# How mutations in a nanobody shift its predicted binding to a DUF4286 family protein

Target, a DUF4286 family protein from Gammaproteobacteria: MQTYTFIVLTNPSEGSEEEYNRWYEEQHIPDLLKVPGVIGAQRFRMAHDPMQANPLWRYLVIYELQTEDPKEVMDEVLRRVGGETMPMSEALDPHLFAVVYEPVSVGGGAP

Starting nanobody, 113 residues: QVQLQESGGGLVQAGGSLRLSCAASGNTRSLFLMGWYRQAPGKEREFVAAIVGETWTAYADSVKGRFTISRDNAKNTVYLQMNSLKPEDTAVYYCASILRGYWGQGTQVTVSS

Modelled complex:
Amino acid sequence: MQTYTFIVLTNPSEGSEEEYNRWYEEQHIPDLLKVPGVIGAQRFRMAHDPMQANPLWRYLVIYELQTEDPKEVMDEVLRRVGGETMPMSEALDPHLFAVVYEPVSVGGGAP
Amino acid sequence: QVQLQESGGGLVQAGGSLRLSCAASGNTRSLFLMGWYRQAPGKEREFVAAIVGETWTAYADSVKGRFTISRDNAKNTVYLQMNSLKPEDTAVYYCASILRGYWGQGTQVTVSS
Repeated sequence: MQTYTFIVLTNPSEGSEEEYNRWYEEQHIPDLLKVPGVIGAQRFRMAHDPMQANPLWRYLVIYELQTEDPKEVMDEVLRRVGGETMPMSEALDPHLFAVVYEPVSVGGGAP
Repeated sequence: QVQLQESGGGLVQAGGSLRLSCAASGNTRSLFLMGWYRQAPGKEREFVAAIVGETWTAYADSVKGRFTISRDNAKNTVYLQMNSLKPEDTAVYYCASILRGYWGQGTQVTVSS
């Protein structure tokens, strides 16, 4: 079993931020945590944007994955999205950014 | 408010190939997460493949290595390349805008032995 960090950047649909946050916290995060290999999640809201990027990602989720195959975890997420076990919301803007990172060791540090 | 139209289905012998197309019109912002599903007679609709953006793809185990989902955003079109077709791939294939629940009317794929 290895650990990975799965990062998702999203925005609420225009005018839907309250519904988006409710759906994310009460429905989506719990559903993601049911996916085998997803063992933790923390949501964040942008506090400061020093680069003033455009487009602006207002929300971040960091998931902790523990798995031998992070691609399989991501594939299972896609198989569930929009189904009964992972209902989606129109309050989520459809454009998102998602990526999985692995820990980096230098000089044979961690196992 | 998006309309999806599948095409490219037909009759093909086992081992053959087909390429399905899903043309989208209307509000194309909902096309970011697209998928293909299929339904054989007397069975429930099942997941085949999905694509997020341009590169994040997932497949059902039964089609991995044989099917490839892709998209052409300039044409608002999603494709399903189906190689090494088997009789059990026989079904009506649907494309979908997964986040909004829009579905096409389907295209029949029949694979003869």

Residues are numbered sequentially along each chain as shown, not by an antibody numbering scheme. Nothing here was measured at the bench: the structures and the effects of the mutations are both output from a structure prediction model.

The site on the target combines a helix (Glu72, Met74, Asp75, Val77, Leu78, Arg79), two strand residues (Phe6, Ala98) and loops, chiefly Val81 to Gly83 and Met88 to Leu96. It is greasy in the middle, around Leu78, Val81 and Pro94, with charged residues around it. In the starting model, CDR2 of the nanobody covers the helix: Ala50, Val52, Trp56 and Ala58 all touch target Leu78. CDR1 and CDR3 cover the loops. Nanobody Arg29 forms a salt bridge with target Asp93, Phe32 lies against Pro94, His95 and Leu96, Leu33 and Ile98 meet Val81, Leu99 sits on Met88 and Pro94, and the Arg100 side chain hydrogen-bonds to the backbone of Glu90 and Leu92. Framework Lys64 sits close to target Arg79, a pairing of like charges.

Each mutant below is compared with the parent sequence, meaning the best design so far.

1. The first mutant carries leucine 33 to isoleucine, in CDR1; relative to the parent sequence, predicted binding improves. The old leucine lies against target Val81, whereas the isoleucine only grazes Leu78. The two side chains are equally large and equally greasy, differing only in where they branch, and the contacts do not explain the gain. Isoleucine 33 is carried forward into the parent sequence.

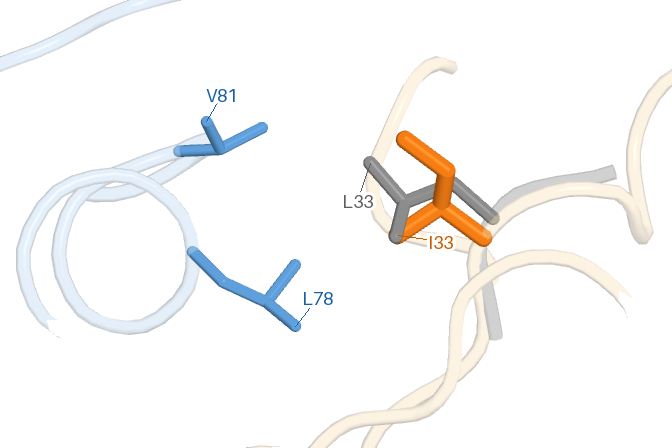
Leucine 33 to isoleucine, with the old side chain in gray, the new one in orange and target residues Leu78 and Val81 in blue. These views use one predicted model apiece and draw its polar contacts as dashes; some don't hold up in repeat predictions, and the text doesn't count them.

2. Next comes isoleucine 98 to leucine, in CDR3, and its modelled binding outlook is likely negative. The new side chain keeps the contact with target Val81 and adds Gly82, so the trouble seems to lie elsewhere. Phe32 loses Leu96, Leu99 loses Met88, and Arg100 loses its hydrogen bond to the Leu92 backbone, while nanobody Glu44 now sits near target Glu84, like charge facing like. These losses around the mutation probably outweigh what leucine adds. The parent sequence keeps isoleucine 98.

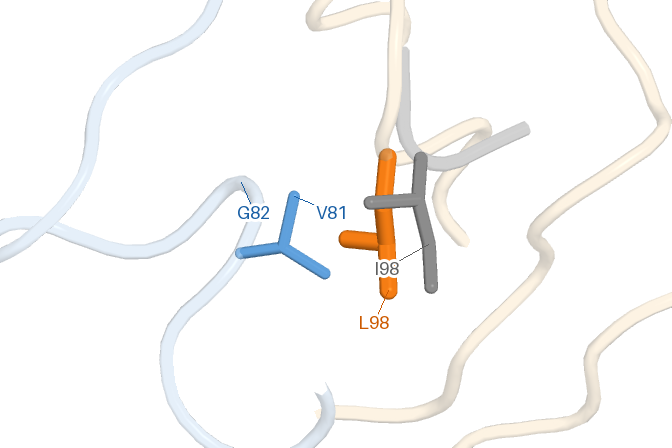
Isoleucine 98 to leucine, shown with target residues Val81 and Gly82.

3. Arginine 100 to lysine, within the CDR3 part of the binding region, is predicted to disfavor binding to the target. In the parent, the arginine side chain rests on target Glu90 and Pro94 and hydrogen-bonds to the Leu92 backbone. Lysine still touches Pro94, but its hydrogen bond goes to the Glu90 backbone instead. Both residues are positively charged, so charge alone does not seem to be enough; arginine's larger, flatter end group, with more hydrogen-bonding capacity, may suit this loop better. Arginine 100 stays.

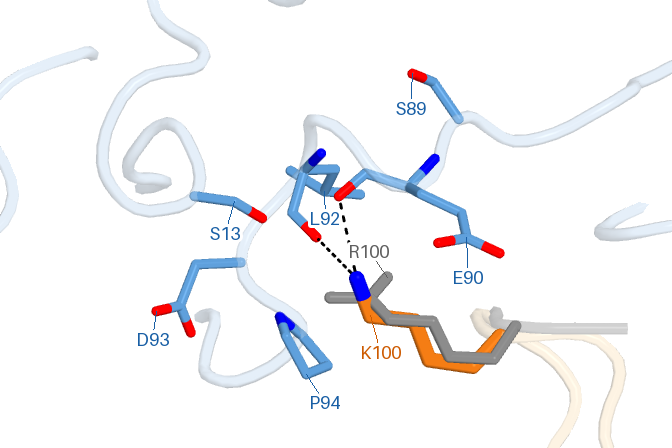
Arginine 100 to lysine, shown with target residues Ser13, Ser89, Glu90, Leu92, Asp93 and Pro94.

4. For the serine 30 to aspartate mutant, in CDR1, the predicted strength of binding persists at about the parent's level. Serine makes only slight contact with target Pro94, and so does aspartate. Farther away, nanobody Lys64 gains a salt bridge with target Glu72, while Trp56 loses its hydrogen bond to Asp75. The gain and the loss may roughly cancel. The parent sequence is unchanged.

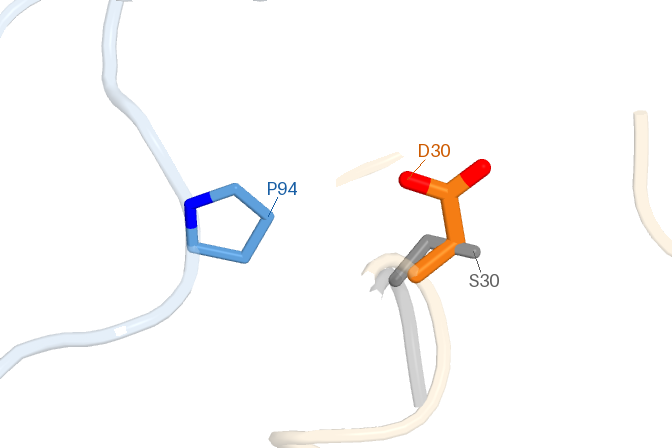
Serine 30 to aspartate, shown with target residue Pro94.

5. With serine 30 to tyrosine, predicted binding persists essentially unchanged relative to the parent sequence. The tyrosine does make fuller contact with target Pro94 than serine did, and neighboring Arg29 now touches that proline too. An aromatic ring against a proline is usually a comfortable pairing, yet the extra contact brings no predicted benefit, and the model gives no clear reason why. Serine 30 remains.

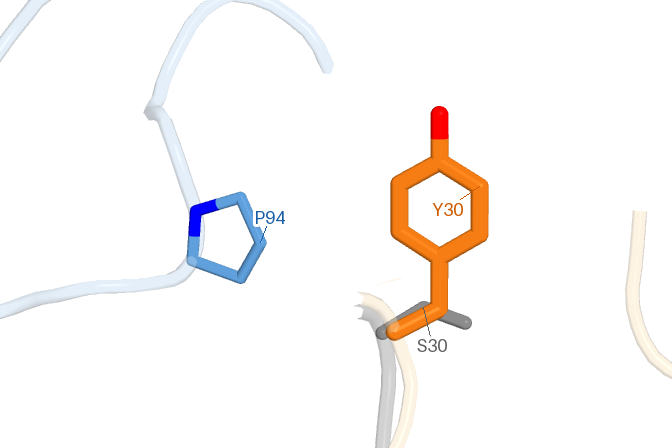
Serine 30 to tyrosine, shown with target residue Pro94.

6. Arginine 100 to histidine has a likely negative predicted binding outlook. The listed contacts do not reveal why: histidine, like arginine, rests on target Glu90 and Pro94 and hydrogen-bonds to the Leu92 backbone. One plausible reason is charge, since histidine is mostly neutral near physiological pH and would offer less to the acidic Glu90. The parent sequence retains arginine 100.

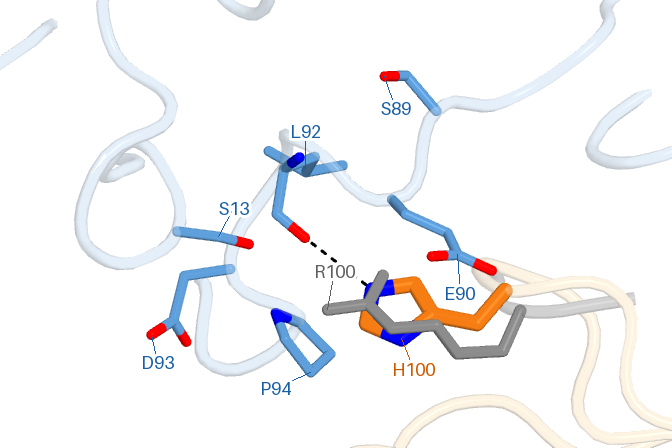
Arginine 100 to histidine, shown with target residues Ser13, Ser89, Glu90, Leu92, Asp93 and Pro94.

7. Arginine 29 to glycine, within the CDR1 part of the binding region, is predicted to disfavor binding strongly. Arginine 29 forms a salt bridge with target Asp93 and lies against His95; glycine has no side chain to do either and makes no steady contact. The Tyr59 backbone also loses its hydrogen bond to target Arg79, and Arg100 loses its contact with Glu90. Losing the positive charge opposite Asp93 is the likeliest root of the damage. Arginine 29 stays.

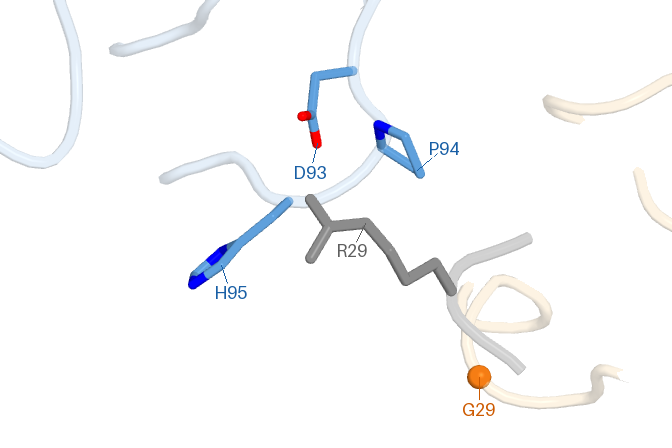
Arginine 29 to glycine, shown with target residues Asp93, Pro94 and His95.

8. For the arginine 100 to glycine mutant, the predicted strength of binding shrinks. The contacts with target Glu90 and Pro94 disappear, along with the hydrogen bond to the Leu92 backbone, and glycine puts nothing steady in their place. The result is what one would expect from removing a long, charged side chain that reaches the target. The parent sequence is unchanged.

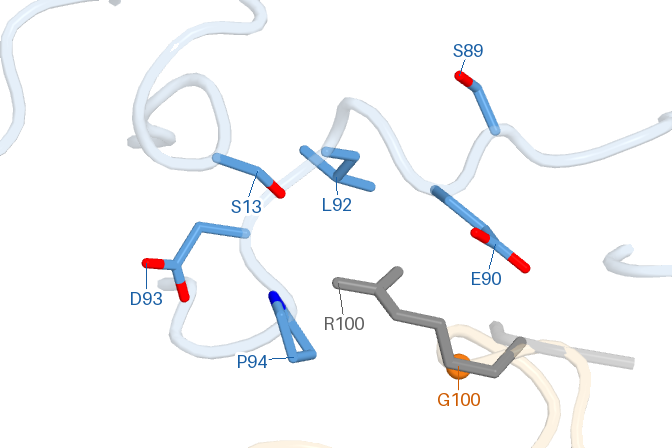
Arginine 100 to glycine, shown with target residues Ser13, Ser89, Glu90, Leu92, Asp93 and Pro94.

9. With leucine 99 to phenylalanine, in CDR3, predicted binding deteriorates greatly relative to the parent sequence. On paper the contacts grow: leucine touches target Met88 and Pro94, while phenylalanine touches those two plus Val81 and Leu92. More contact is evidently not the same as a better fit. The bulkier ring may crowd this spot, though the contacts themselves do not show it. Leucine 99 remains.

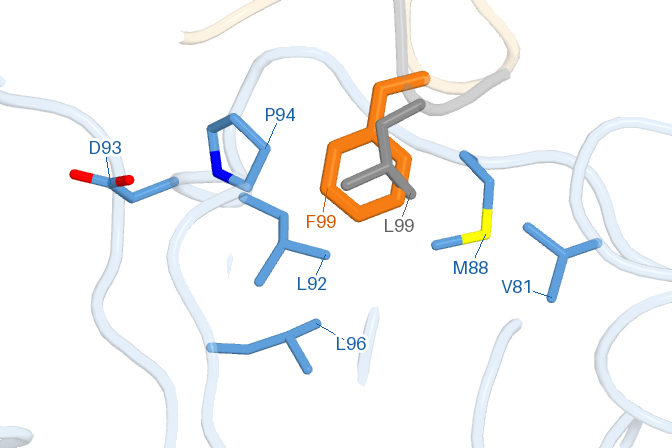
Leucine 99 to phenylalanine, shown with target residues Val81, Met88, Leu92, Asp93, Pro94 and Leu96.

10. Serine 30 to proline has a likely negative predicted binding outlook. Proline rests more fully on target Pro94 than serine did, so the contact list alone would not warn of a loss. Proline also stiffens the backbone, and that may disturb the shape of CDR1; aspartate and tyrosine, which lack this constraint, were both predicted to be neutral here. The parent sequence keeps serine 30.

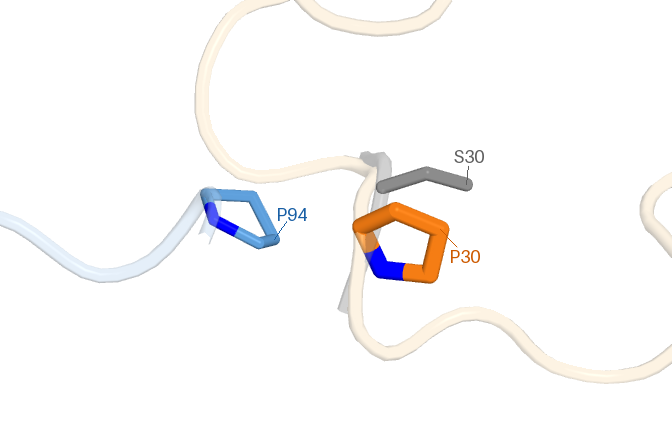
Serine 30 to proline, shown with target residue Pro94.

11. Alanine 58 to glutamate, within the CDR2 part of the binding region, is predicted to disfavor binding strongly. The small alanine nestles against target Asp75 and Leu78. With glutamate the model no longer settles on a trustworthy complex, so there are no new contacts to read. Glutamate is larger and brings a negative charge toward the acidic Asp75, which probably works against it. Alanine 58 stays.

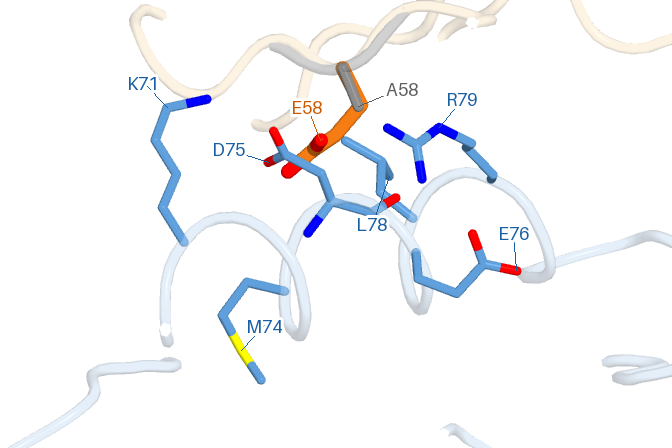
Alanine 58 to glutamate, laid onto the earlier design's pose, with target residues Lys71, Met74, Asp75, Glu76, Leu78 and Arg79.

12. For the arginine 29 to glutamate mutant, the predicted strength of binding shrinks. The salt bridge with target Asp93 and the contact with His95 are gone, and glutamate only brushes Pro94. The mutation reverses the charge, so an acid now sits near an acid. Repulsion is a reasonable explanation for the loss, but it does not explain why glycine fared worse still at this position. The parent sequence is unchanged.

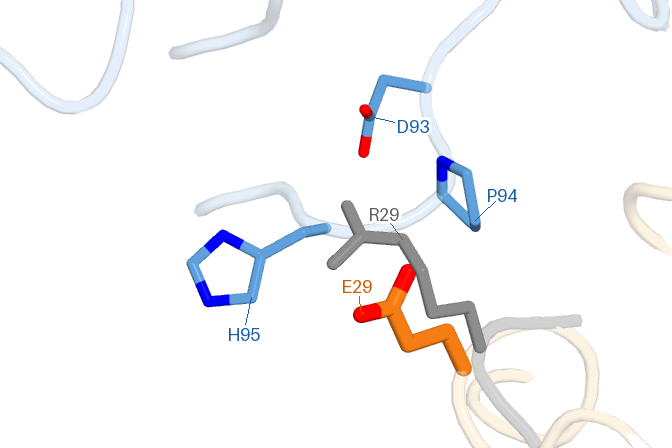
Arginine 29 to glutamate, shown with target residues Asp93, Pro94 and His95.

13. With leucine 99 to alanine, predicted binding improves relative to the parent sequence. Alanine gives up the contact with target Met88 and keeps the one with Pro94. Around it, Phe32 gains contact with His95, Ile33 with Pro94 and Trp56 with Ala98, although Trp56 loses its hydrogen bond to Asp75. The smaller side chain may let its neighbors settle closer, which fits the poor showing of the larger phenylalanine. Alanine 99 joins isoleucine 33 in the parent sequence.

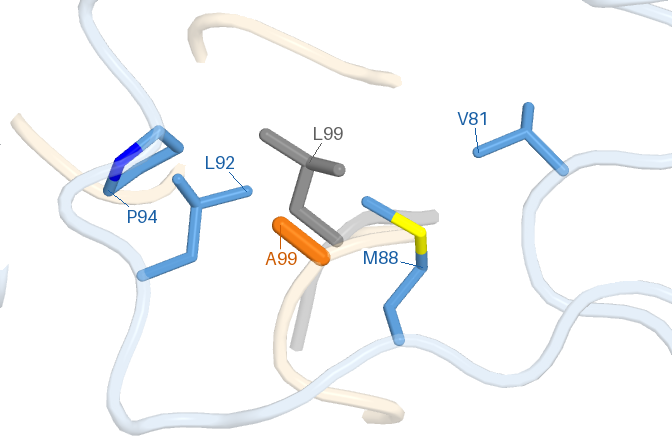
Leucine 99 to alanine, shown with target residues Val81, Met88, Leu92 and Pro94.

14. Arginine 29 to glycine, now tested in the new parent, has a strongly negative predicted binding outlook. Arginine 29 again holds target Asp93 through a salt bridge and lies against His95. Without it, the model finds no complex it can trust. The same mutation was damaging before alanine 99 was introduced, so the need for this arginine does not seem to depend on which residue occupies position 99. It is retained.

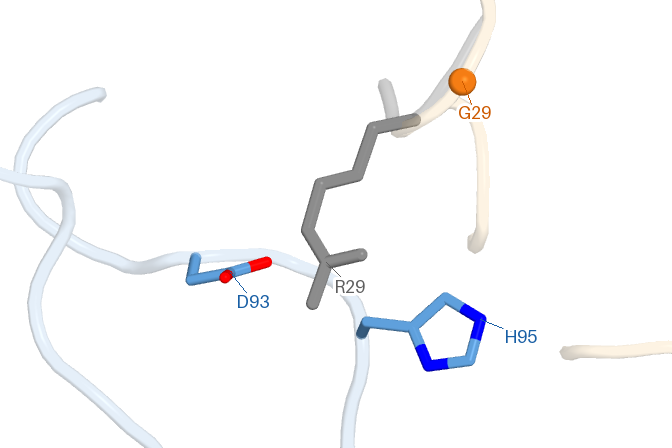
Arginine 29 to glycine, laid onto the earlier design's pose, with target residues Asp93 and His95.

15. Phenylalanine 32 to leucine, within the CDR1 part of the binding region, is predicted to disfavor binding strongly. The phenylalanine covers target Pro94, His95 and Leu96. Leucine is also greasy, yet the predicted complex loses its definition. The likely difference is the flat aromatic ring, which offers a broader face to the proline and histidine than leucine can. Phenylalanine 32 stays.

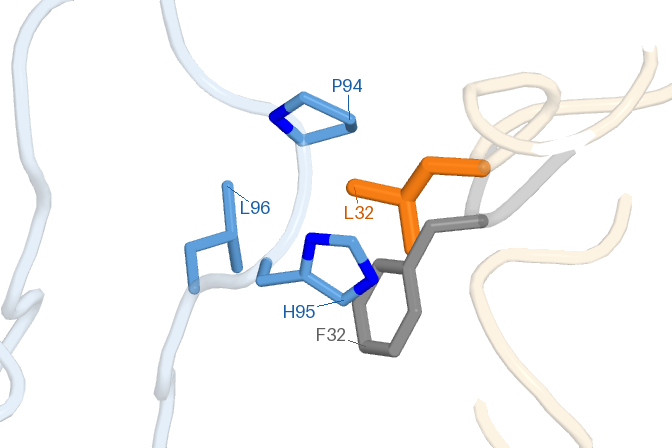
Phenylalanine 32 to leucine, shown with target residues Pro94, His95 and Leu96.

16. For the isoleucine 98 to leucine mutant, revisited beside alanine 99, the predicted strength of binding grows. Leucine 98 itself only skims target Val81, Gly82 and Met88. Nearby, Ile33 gains contact with Val81 and Trp56 with Val77, while Arg100 loses a hydrogen bond to Ser13. The same mutation was unfavorable beside leucine 99, so the smaller alanine may give leucine 98 the room it needs. Leucine 98 is carried forward with isoleucine 33 and alanine 99.

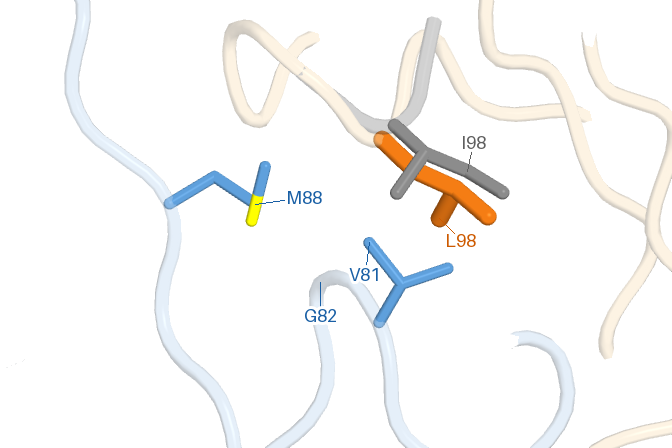
Isoleucine 98 to leucine, shown with target residues Val81, Gly82 and Met88.

17. With tryptophan 56 to tyrosine, in CDR2, predicted binding deteriorates greatly relative to the parent sequence. The tryptophan side chain hydrogen-bonds to the Met74 backbone and covers target Met74, Val77, Leu78 and Ala98. With tyrosine, no reliable complex emerges. Tyrosine is aromatic too, but smaller, and probably cannot cover as much of this greasy patch. Tryptophan 56 remains.

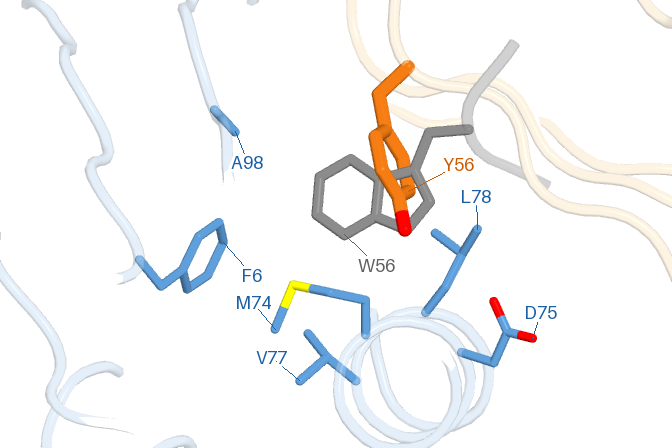
Tryptophan 56 to tyrosine, shown with target residues Phe6, Met74, Asp75, Val77, Leu78 and Ala98.

The best design overall is therefore the starting nanobody with isoleucine 33, leucine 98 and alanine 99. It is predicted to bind far better than the starting design, in a confidently modelled complex.

Best design: QVQLQESGGGLVQAGGSLRLSCAASGNTRSLFIMGWYRQAPGKEREFVAAIVGETWTAYADSVKGRFTISRDNAKNTVYLQMNSLKPEDTAVYYCASLARGYWGQGTQVTVSS

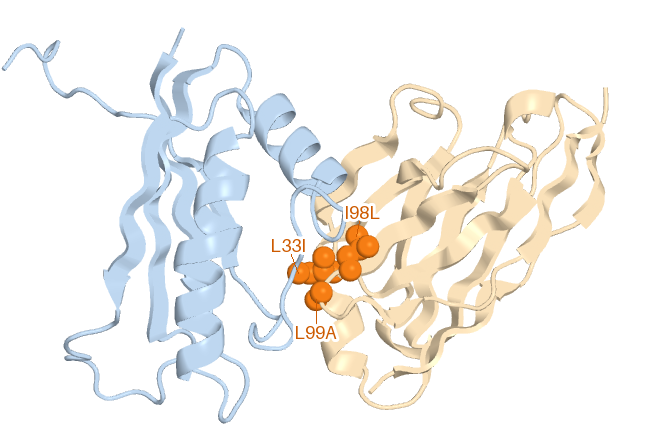
The whole final complex, with the target in pale blue, the nanobody in pale orange and the side chains that differ from the start as orange spheres.

## What this target wants from a binder

The predictions favor a nanobody that meets the acidic loop with positive charge and the greasy surface with well-fitted hydrophobic side chains. Position 29 calls for arginine opposite target Asp93; glycine and glutamate both lose. Position 100 also favors arginine, near Glu90 and the Leu92 backbone, since lysine, histidine and glycine all do worse. Position 32 favors phenylalanine over leucine against Pro94, His95 and Leu96, and position 56 favors tryptophan over tyrosine across Met74, Val77, Leu78 and Ala98.

Fit matters as much as contact. Position 99 prefers small alanine to leucine, and phenylalanine fares very poorly there. Leucine at 98 helps only in the background with alanine 99, so the two are best considered together. Isoleucine 33 is favored over leucine, for reasons the contacts leave open. At position 58, small alanine is far better than glutamate, a warning against bulk and negative charge beside Asp75. Position 30 tolerates aspartate or tyrosine without gain, but proline is best avoided.